Designing a minibinder for a cyclic nucleotide-binding domain

A phenylalanine, with its broad, nonpolar ring, stands on a helical stretch of this target, a cyclic nucleotide-binding domain-containing protein from Alphaproteobacteria. Leucine, methionine and alanine side chains accompany it, and proline-bearing loops make up another part of the site. The binder is a helical miniprotein of 94 residues. All structures and effects on binding here are computed estimates, and none has been measured.

Target sequence: MTLDDEIENLKRIPLFSAFEPAALQLLAFSLETRLLRANEVLFRCGEESDGGFVLILGSVGLLTNGEKNVSHVVRPWALIGEMALVAPSRRPVTARAVEPSTVLKITRSFFHQLLEQHPGTAAQVHEFFRKRLMNFARHAASGLAGA

Starting binder: MTYLEKLLSREELRRVIRGMIKEIARLTGYEDILTEEKLDRLVRESADFIRSYARENEGKTKDIFQFIELFGVLWTYIWLMLRELAKEAEEEEQ

Structure prediction before any mutation:
Amino acid sequence: MTLDDEIENLKRIPLFSAFEPAALQLLAFSLETRLLRANEVLFRCGEESDGGFVLILGSVGLLTNGEKNVSHVVRPWALIGEMALVAPSRRPVTARAVEPSTVLKITRSFFHQLLEQHPGTAAQVHEFFRKRLMNFARHAASGLAGA
Amino acid sequence: MTYLEKLLSREELRRVIRGMIKEIARLTGYEDILTEEKLDRLVRESADFIRSYARENEGKTKDIFQFIELFGVLWTYIWLMLRELAKEAEEEEQ
């Protein structure tokens, strides 16, 4: 996979879709690859986080209820641990590779440095998370009628 | 007036928090423990928590990073409270 291909695929991820070209190029160049075997744990519920991951090959299951149930299977190209990029947090679920997988690690410290160096991209990231907050408000209002 | 108060009214904050609780519960598999009473209580407690946090930390960072920090702190608080509710539900069944 070329760097240009990686950049185009990263744009498919909503958070990164509004990145300025220079910021996206730096992100793509700087990410560290990690290989996962089938059933290898990426992180466990309750662990302190230091960042997020982009799944680029394979698949990762998100496990709930003491690791008994797979609630969701993440497929390439997707961001795992989006909140961990922006703030210290504990992992809400266990993440485990379903099959041999490849992820790119993004540390929170690198992500913050990237935003500090690229104010236009920082503004877009701020707007992205602001819209997510407003989505929660709309979702709560529409969901009150359901059971 | 804190950054948080400028961003969201009290009513808007509570609606946002309610939505966040439902999403985190869905992701963690704790939807079944959320009665309407528990949900309403958690919304109120989370709103009080984050408003106090915002006041205590006002002016320490630029607005954009302050927003990012508050959102992450609120999300973490909700996650911890849902885990506590889940523990209580298991103990009550025993």

At the start, the binder's fourth helix runs from the target's Leu115 and His126, past Met83, to the loop holding Pro92. Its first and second helices meet the target's helical stretch from His126 to Ala140, which includes that phenylalanine, Phe136. Each variant is made from the best design so far and compared with it.

True or false: the variant with T28L, E69F, F71I and G72L is predicted to bind about as well as the starting design?

Result: False; it is predicted to bind worse, and it has no reliable placement on the target. Originally, the binder's Thr28, in the second helix, rests on the target's Pro92. In the fourth helix, Phe71 meets the target's Met83, Leu133 and Phe136, while Glu69 and Gly72 graze its Ala87. Losing a ring or crowding the glycine's space could hurt, but the mutations cannot be judged separately.

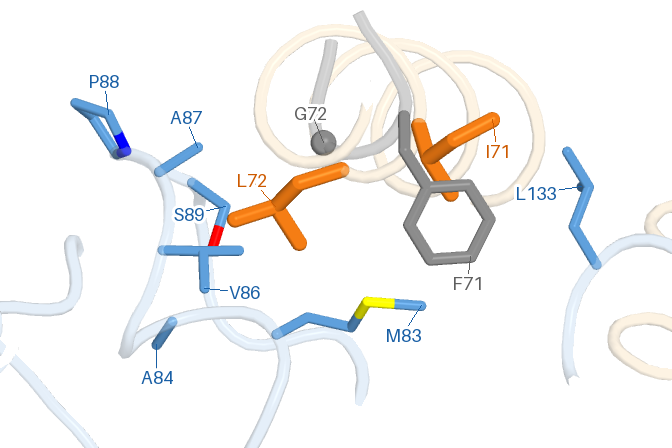
G72L and F71I near the target's Met83, Ala87 and Leu133, with old side chains gray, new ones orange and target residues blue. These views use one predicted model apiece and draw its polar contacts as dashes; some don't hold up in repeat predictions, and the text doesn't count them.

How do I64M and W79R together change predicted binding?

Result: They erode it. In the fourth helix, the binder's Ile64 leans on the target's His126, and Trp79 covers its Gly46, Arg90, Arg91 and Pro92, hydrogen bonding to the proline's backbone. The variant's position is uncertain. An arginine beside target arginines may be repelled, though I64M could also contribute.

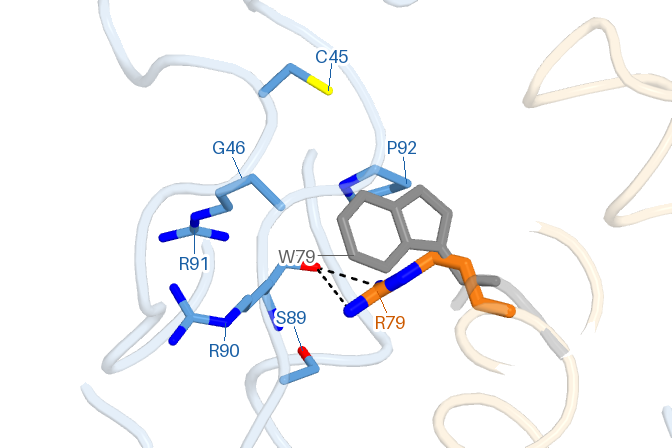
W79R near the target's Arg90, Arg91 and Pro92.

Is the variant with L8F, M20R, E23D and W79F modelled as a tighter or a looser binder?

Result: Looser, with no dependable bound arrangement. Besides replacing the binder's Trp79, it alters Leu8, a loop residue on the target's Met134, and Met20 and Glu23, second-helix neighbours of the target's Phe136. A charge in place of methionine may suit that nonpolar patch poorly, but no single mutation can be blamed.

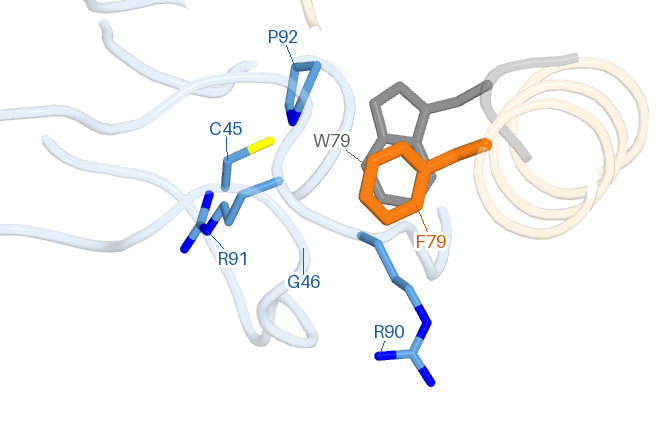
W79F beside the target's Gly46, Arg90 and Pro92.

Is V16Y bad news for predicted binding?

Result: Yes, it is bad news. The binder's Val16, in the second helix, nestles against the target's Leu133 and Ala137. With tyrosine the complex cannot be modelled with confidence, which suggests that the ring is too large for this space.

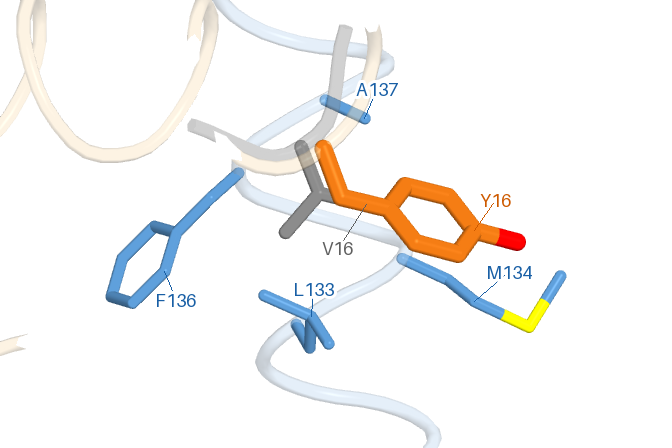
V16Y beside the target's Leu133 and Ala137.

Would Y3L be expected to raise or lower binding?

Result: Lower it, most likely. The binder's Tyr3, in the first helix, hydrogen bonds to the target's His126. Leucine has neither the ring nor the hydroxyl, and the variant finds no convincing fit, so the tyrosine may help hold this end in place.

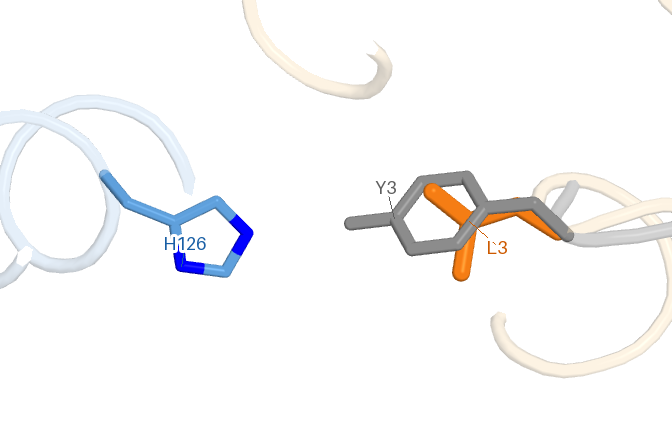
Y3L near the target's His126.

Is there any predicted binding penalty from R15Y?

Result: Yes, a penalty. The binder's Arg15 lies against the target's Ala137 from the second helix. A rigid ring may fit there less easily than a flexible chain, although the variant's placement is too doubtful to show this.

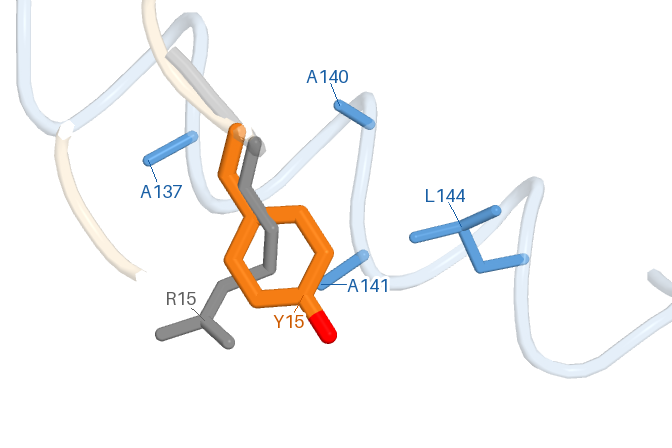
R15Y near the target's Ala137 and Ala140.

True or false: the variant with R15F and I64Q is expected to match the best design so far?

Result: False; its predicted binding is weaker, and how it docks is unclear. It again puts a ring at binder position 15, by the target's Ala137, and makes position 64, by the target's His126, polar. Either could be responsible. The starting design remains the reference.

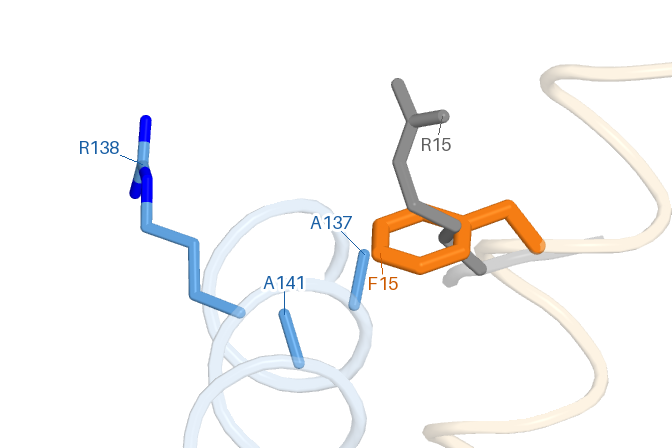
R15F near the target's Ala137, Arg138 and Ala141.

What do L27M and I64V do to modelled binding?

Result: They leave it about as it is, and neither is kept. The binder's Leu27, in the second helix, only brushes the target's Thr64, Ser71 and Val93, and methionine makes no lasting contact. The shorter Val64 rests on the target's Ala122 instead of His126. The binder's Thr76 gains the target's Ser89, while Leu7, Thr28 and Trp79 lose the target's Arg130, Pro92 and Gly46, respectively. These modest shifts may offset one another.

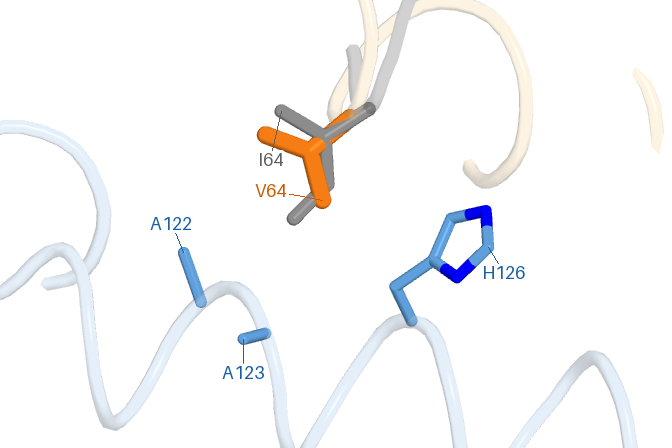
I64V beside the target's Ala122 and His126.

Does V16L make a tighter or a looser binder in the prediction?

Result: Looser, and without a trustworthy position on the target. Leucine is nonpolar like the binder's Val16 but reaches farther. Since tyrosine also loses here, the space against the target's Leu133 and Ala137 seems to limit size.

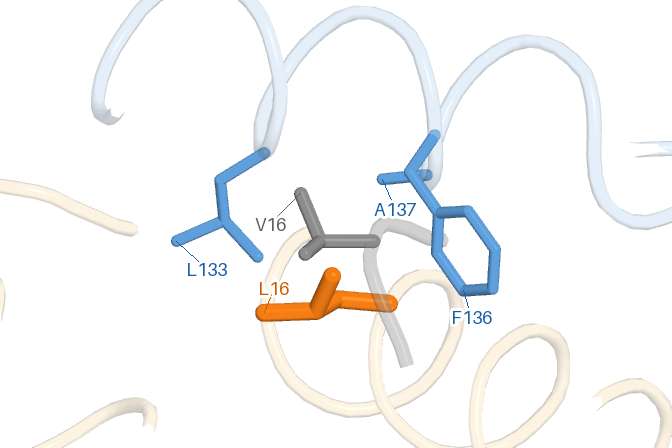
V16L beside the target's Leu133, Phe136 and Ala137.

Does F71Y spell trouble for predicted binding?

Result: No, it is good news, and this variant becomes the best design so far. The binder's Tyr71 keeps the phenylalanine's contacts with the target's Met83 and Leu133, and meets Phe129 and Arg132 in place of Phe136. The ring preserves nonpolar packing, and its hydroxyl may suit the polar surroundings of the arginine, though no hydrogen bond appears.

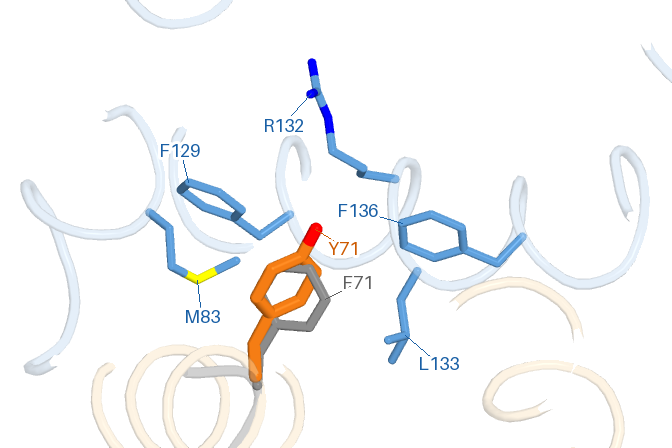
F71Y among the target's Met83, Phe129, Arg132 and Leu133.

Should W79F alone be expected to raise or lower binding?

Result: Raise it, most likely, and it is carried forward with F71Y. The binder's Trp79 touches the target's Gly46, Arg90 and Pro92, whereas Phe79 settles on just the proline. Contacts alone do not explain the gain, but the smaller ring may fit the loop more comfortably. The earlier loss with W79F probably reflects its companion mutations or the different background.

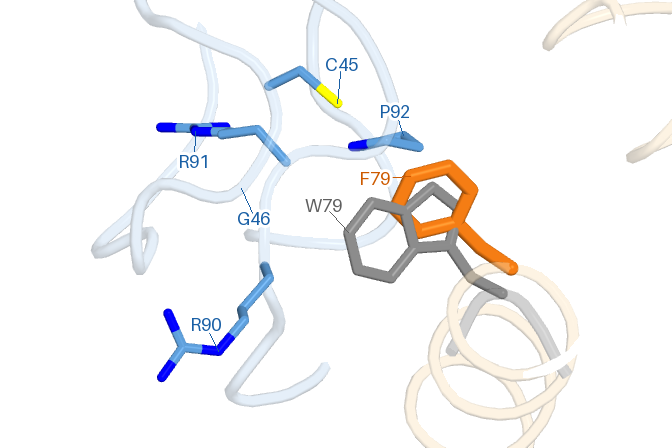
W79F near the target's Gly46, Arg90, Arg91 and Pro92.

Do R18Q, M20A, E69Q and G72L carry a predicted penalty?

Result: Yes, a large one, and no credible complex emerges. The binder's Arg18, in the second helix, has no steady partner by this stage, but Met20 lies on the target's Phe136, and Glu69 and Gly72 skim its Val86 and Ala87. Alanine gives up nonpolar surface, and leucine adds bulk where there may be little room. Both are suspects, neither tested alone.

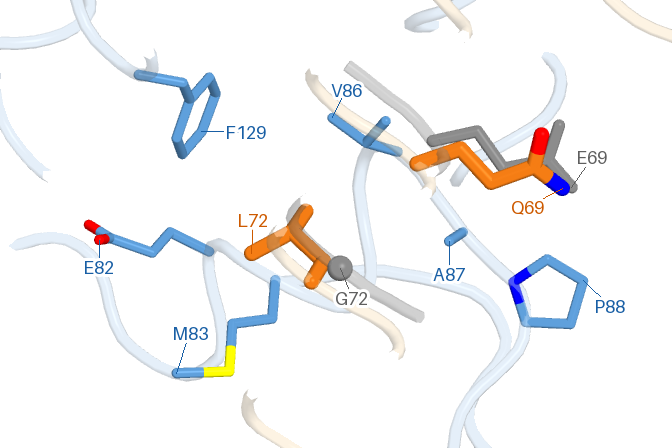
G72L and E69Q near the target's Met83, Val86 and Ala87.

True or false: F79N leaves predicted binding about the same?

Result: False; the variant is predicted to bind far worse. The binder's Phe79 sits on the target's Pro92, which the small, polar asparagine hardly reaches. The binder's Tyr71 also loses the target's Arg132, although Ile64 gains its Val125. Aromatic rings often stack well on proline, and this position appears to need one.

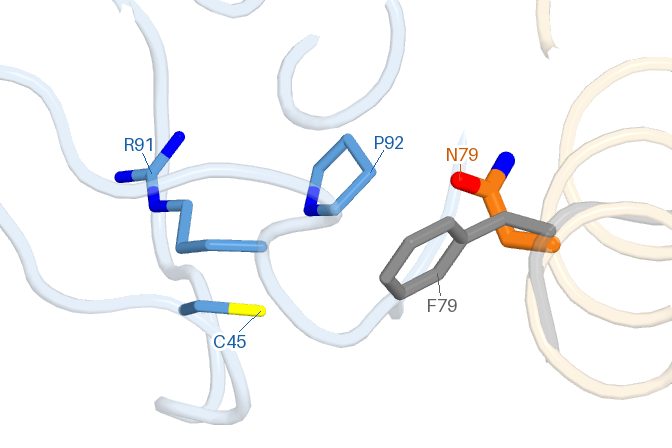
F79N near the target's Cys45, Arg91 and Pro92.

How does Y3N affect computed binding?

Result: It erodes it severely. The hydrogen bond from the binder's Tyr3 to the target's His126 disappears, Asn3 finds no stable partner, and the binder's Ile64 also leaves that histidine. New contacts from the binder's Thr28, Thr76 and Phe79 to the target's Pro88 to Pro92 loop do not compensate. Given the leucine result, this position seems to need both reach and a hydrogen-bonding tip.

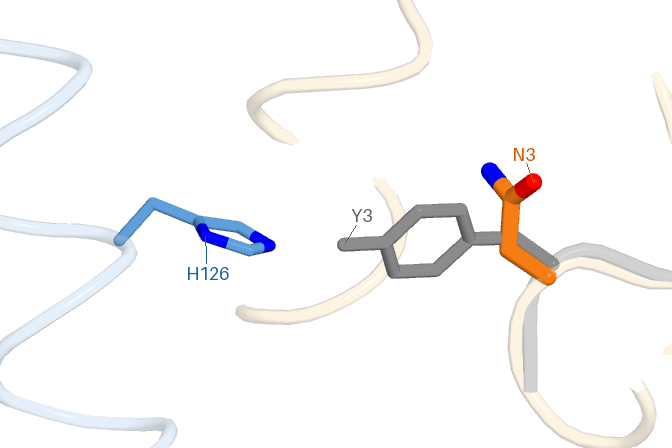
Y3N near the target's His126.

Is the variant with R15A, L27Y, E69I and T76N predicted to be tighter or looser?

Result: Tighter, and all four mutations are kept. The binder's Tyr27 lies against the target's Pro92 and Val93, where leucine made only glancing contact. Asn76 retains threonine's contact with the target's Ser89 and adds a hydrogen bond to the Arg90 backbone, while Phe79 gains the target's Arg90 and Arg91. Like their predecessors, the binder's Ala15 and Ile69 touch only lightly, near the target's Ala137 and Val86, respectively. A firmer grip on the loop is a plausible reason, but the credit belongs to the group.

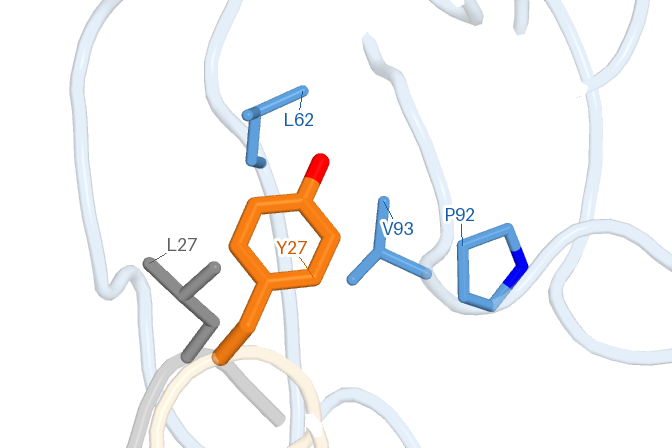
L27Y beside the target's Leu62, Pro92 and Val93.

Are R18K and I24V bad news for expected binding?

Result: No, they are good news, and both are carried forward. Neither of these second-helix positions holds a steady contact before or after, so direct contacts do not explain the gain. Elsewhere, the binder's loop residue Tyr30 now meets the target's Asn65, perhaps through a subtle shift in the binder.

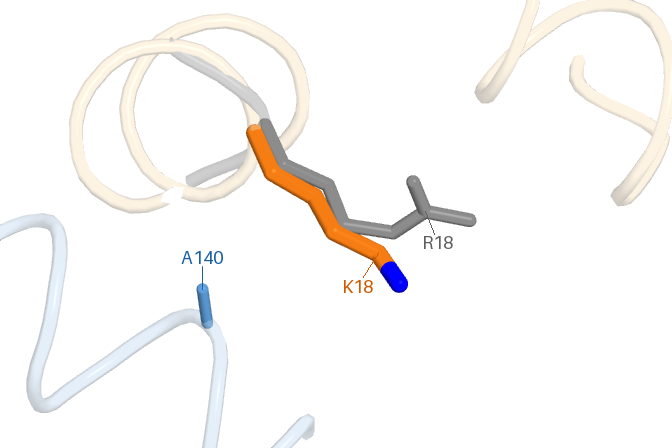
R18K near the target's Ala140.

Would E23D be expected to raise or lower binding?

Result: Neither; it would likely leave binding about unchanged, and the binder keeps Glu23. Glutamate and the shorter aspartate both rest against the target's Phe136 and carry the same charge, so the exact length seems to matter little.

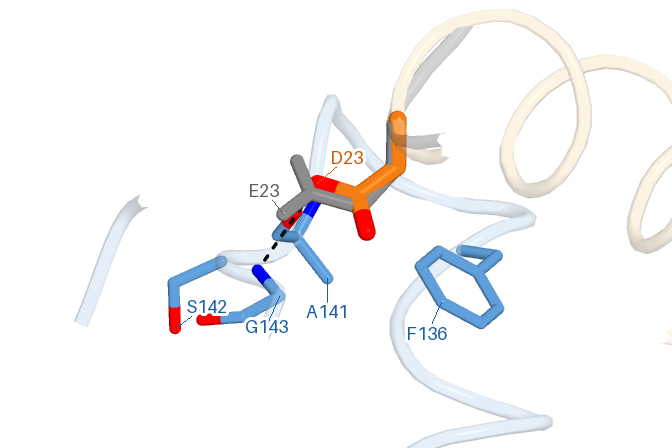
E23D near the target's Phe136, Ser142 and Gly143.

The overall best design carries R15A, R18K, I24V, L27Y, E69I, F71Y, T76N and W79F. It is predicted to bind far better than the start, and its interface is modelled with confidence.

Final binder: MTYLEKLLSREELRAVIKGMIKEVARYTGYEDILTEEKLDRLVRESADFIRSYARENEGKTKDIFQFIILYGVLWNYIFLMLRELAKEAEEEEQ

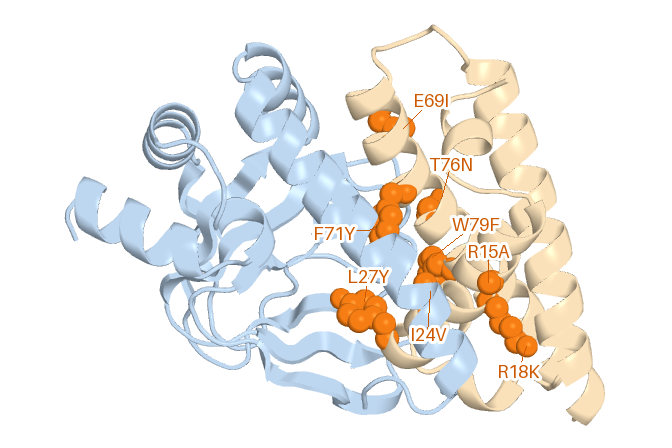
The final complex, with the target pale blue, the binder pale orange and side chains that differ from the start as orange spheres.

Against the target's helices, the predictions favor a tyrosine at binder position 3 to hydrogen bond with His126, and another at 71 amid Met83, Phe129, Arg132, Leu133 and Phe136. They favor compact valine at 16, against Leu133. The binder's Phe65, Phe67 and Ile68 supply nonpolar packing between the target's Val86, Leu115 and Leu133, and Trp75 covers its Met83, though none of these was varied.

At the target's Ser89 to Val93 loop, the predictions favor phenylalanine at binder position 79 over tryptophan, and strongly over asparagine. Tyrosine at 27 and a backbone-binding asparagine at 76 also appear to suit this loop, with the caveat that they arrived in a group.

The predictions argue against larger residues at binder position 16, an aromatic ring at 15, and shorter side chains at 3. With less certainty, since these changes came only in combinations, they discourage leucine at 72, arginine at 79, methionine or glutamine at 64, and giving up Met20's nonpolar contact with the target's Phe136.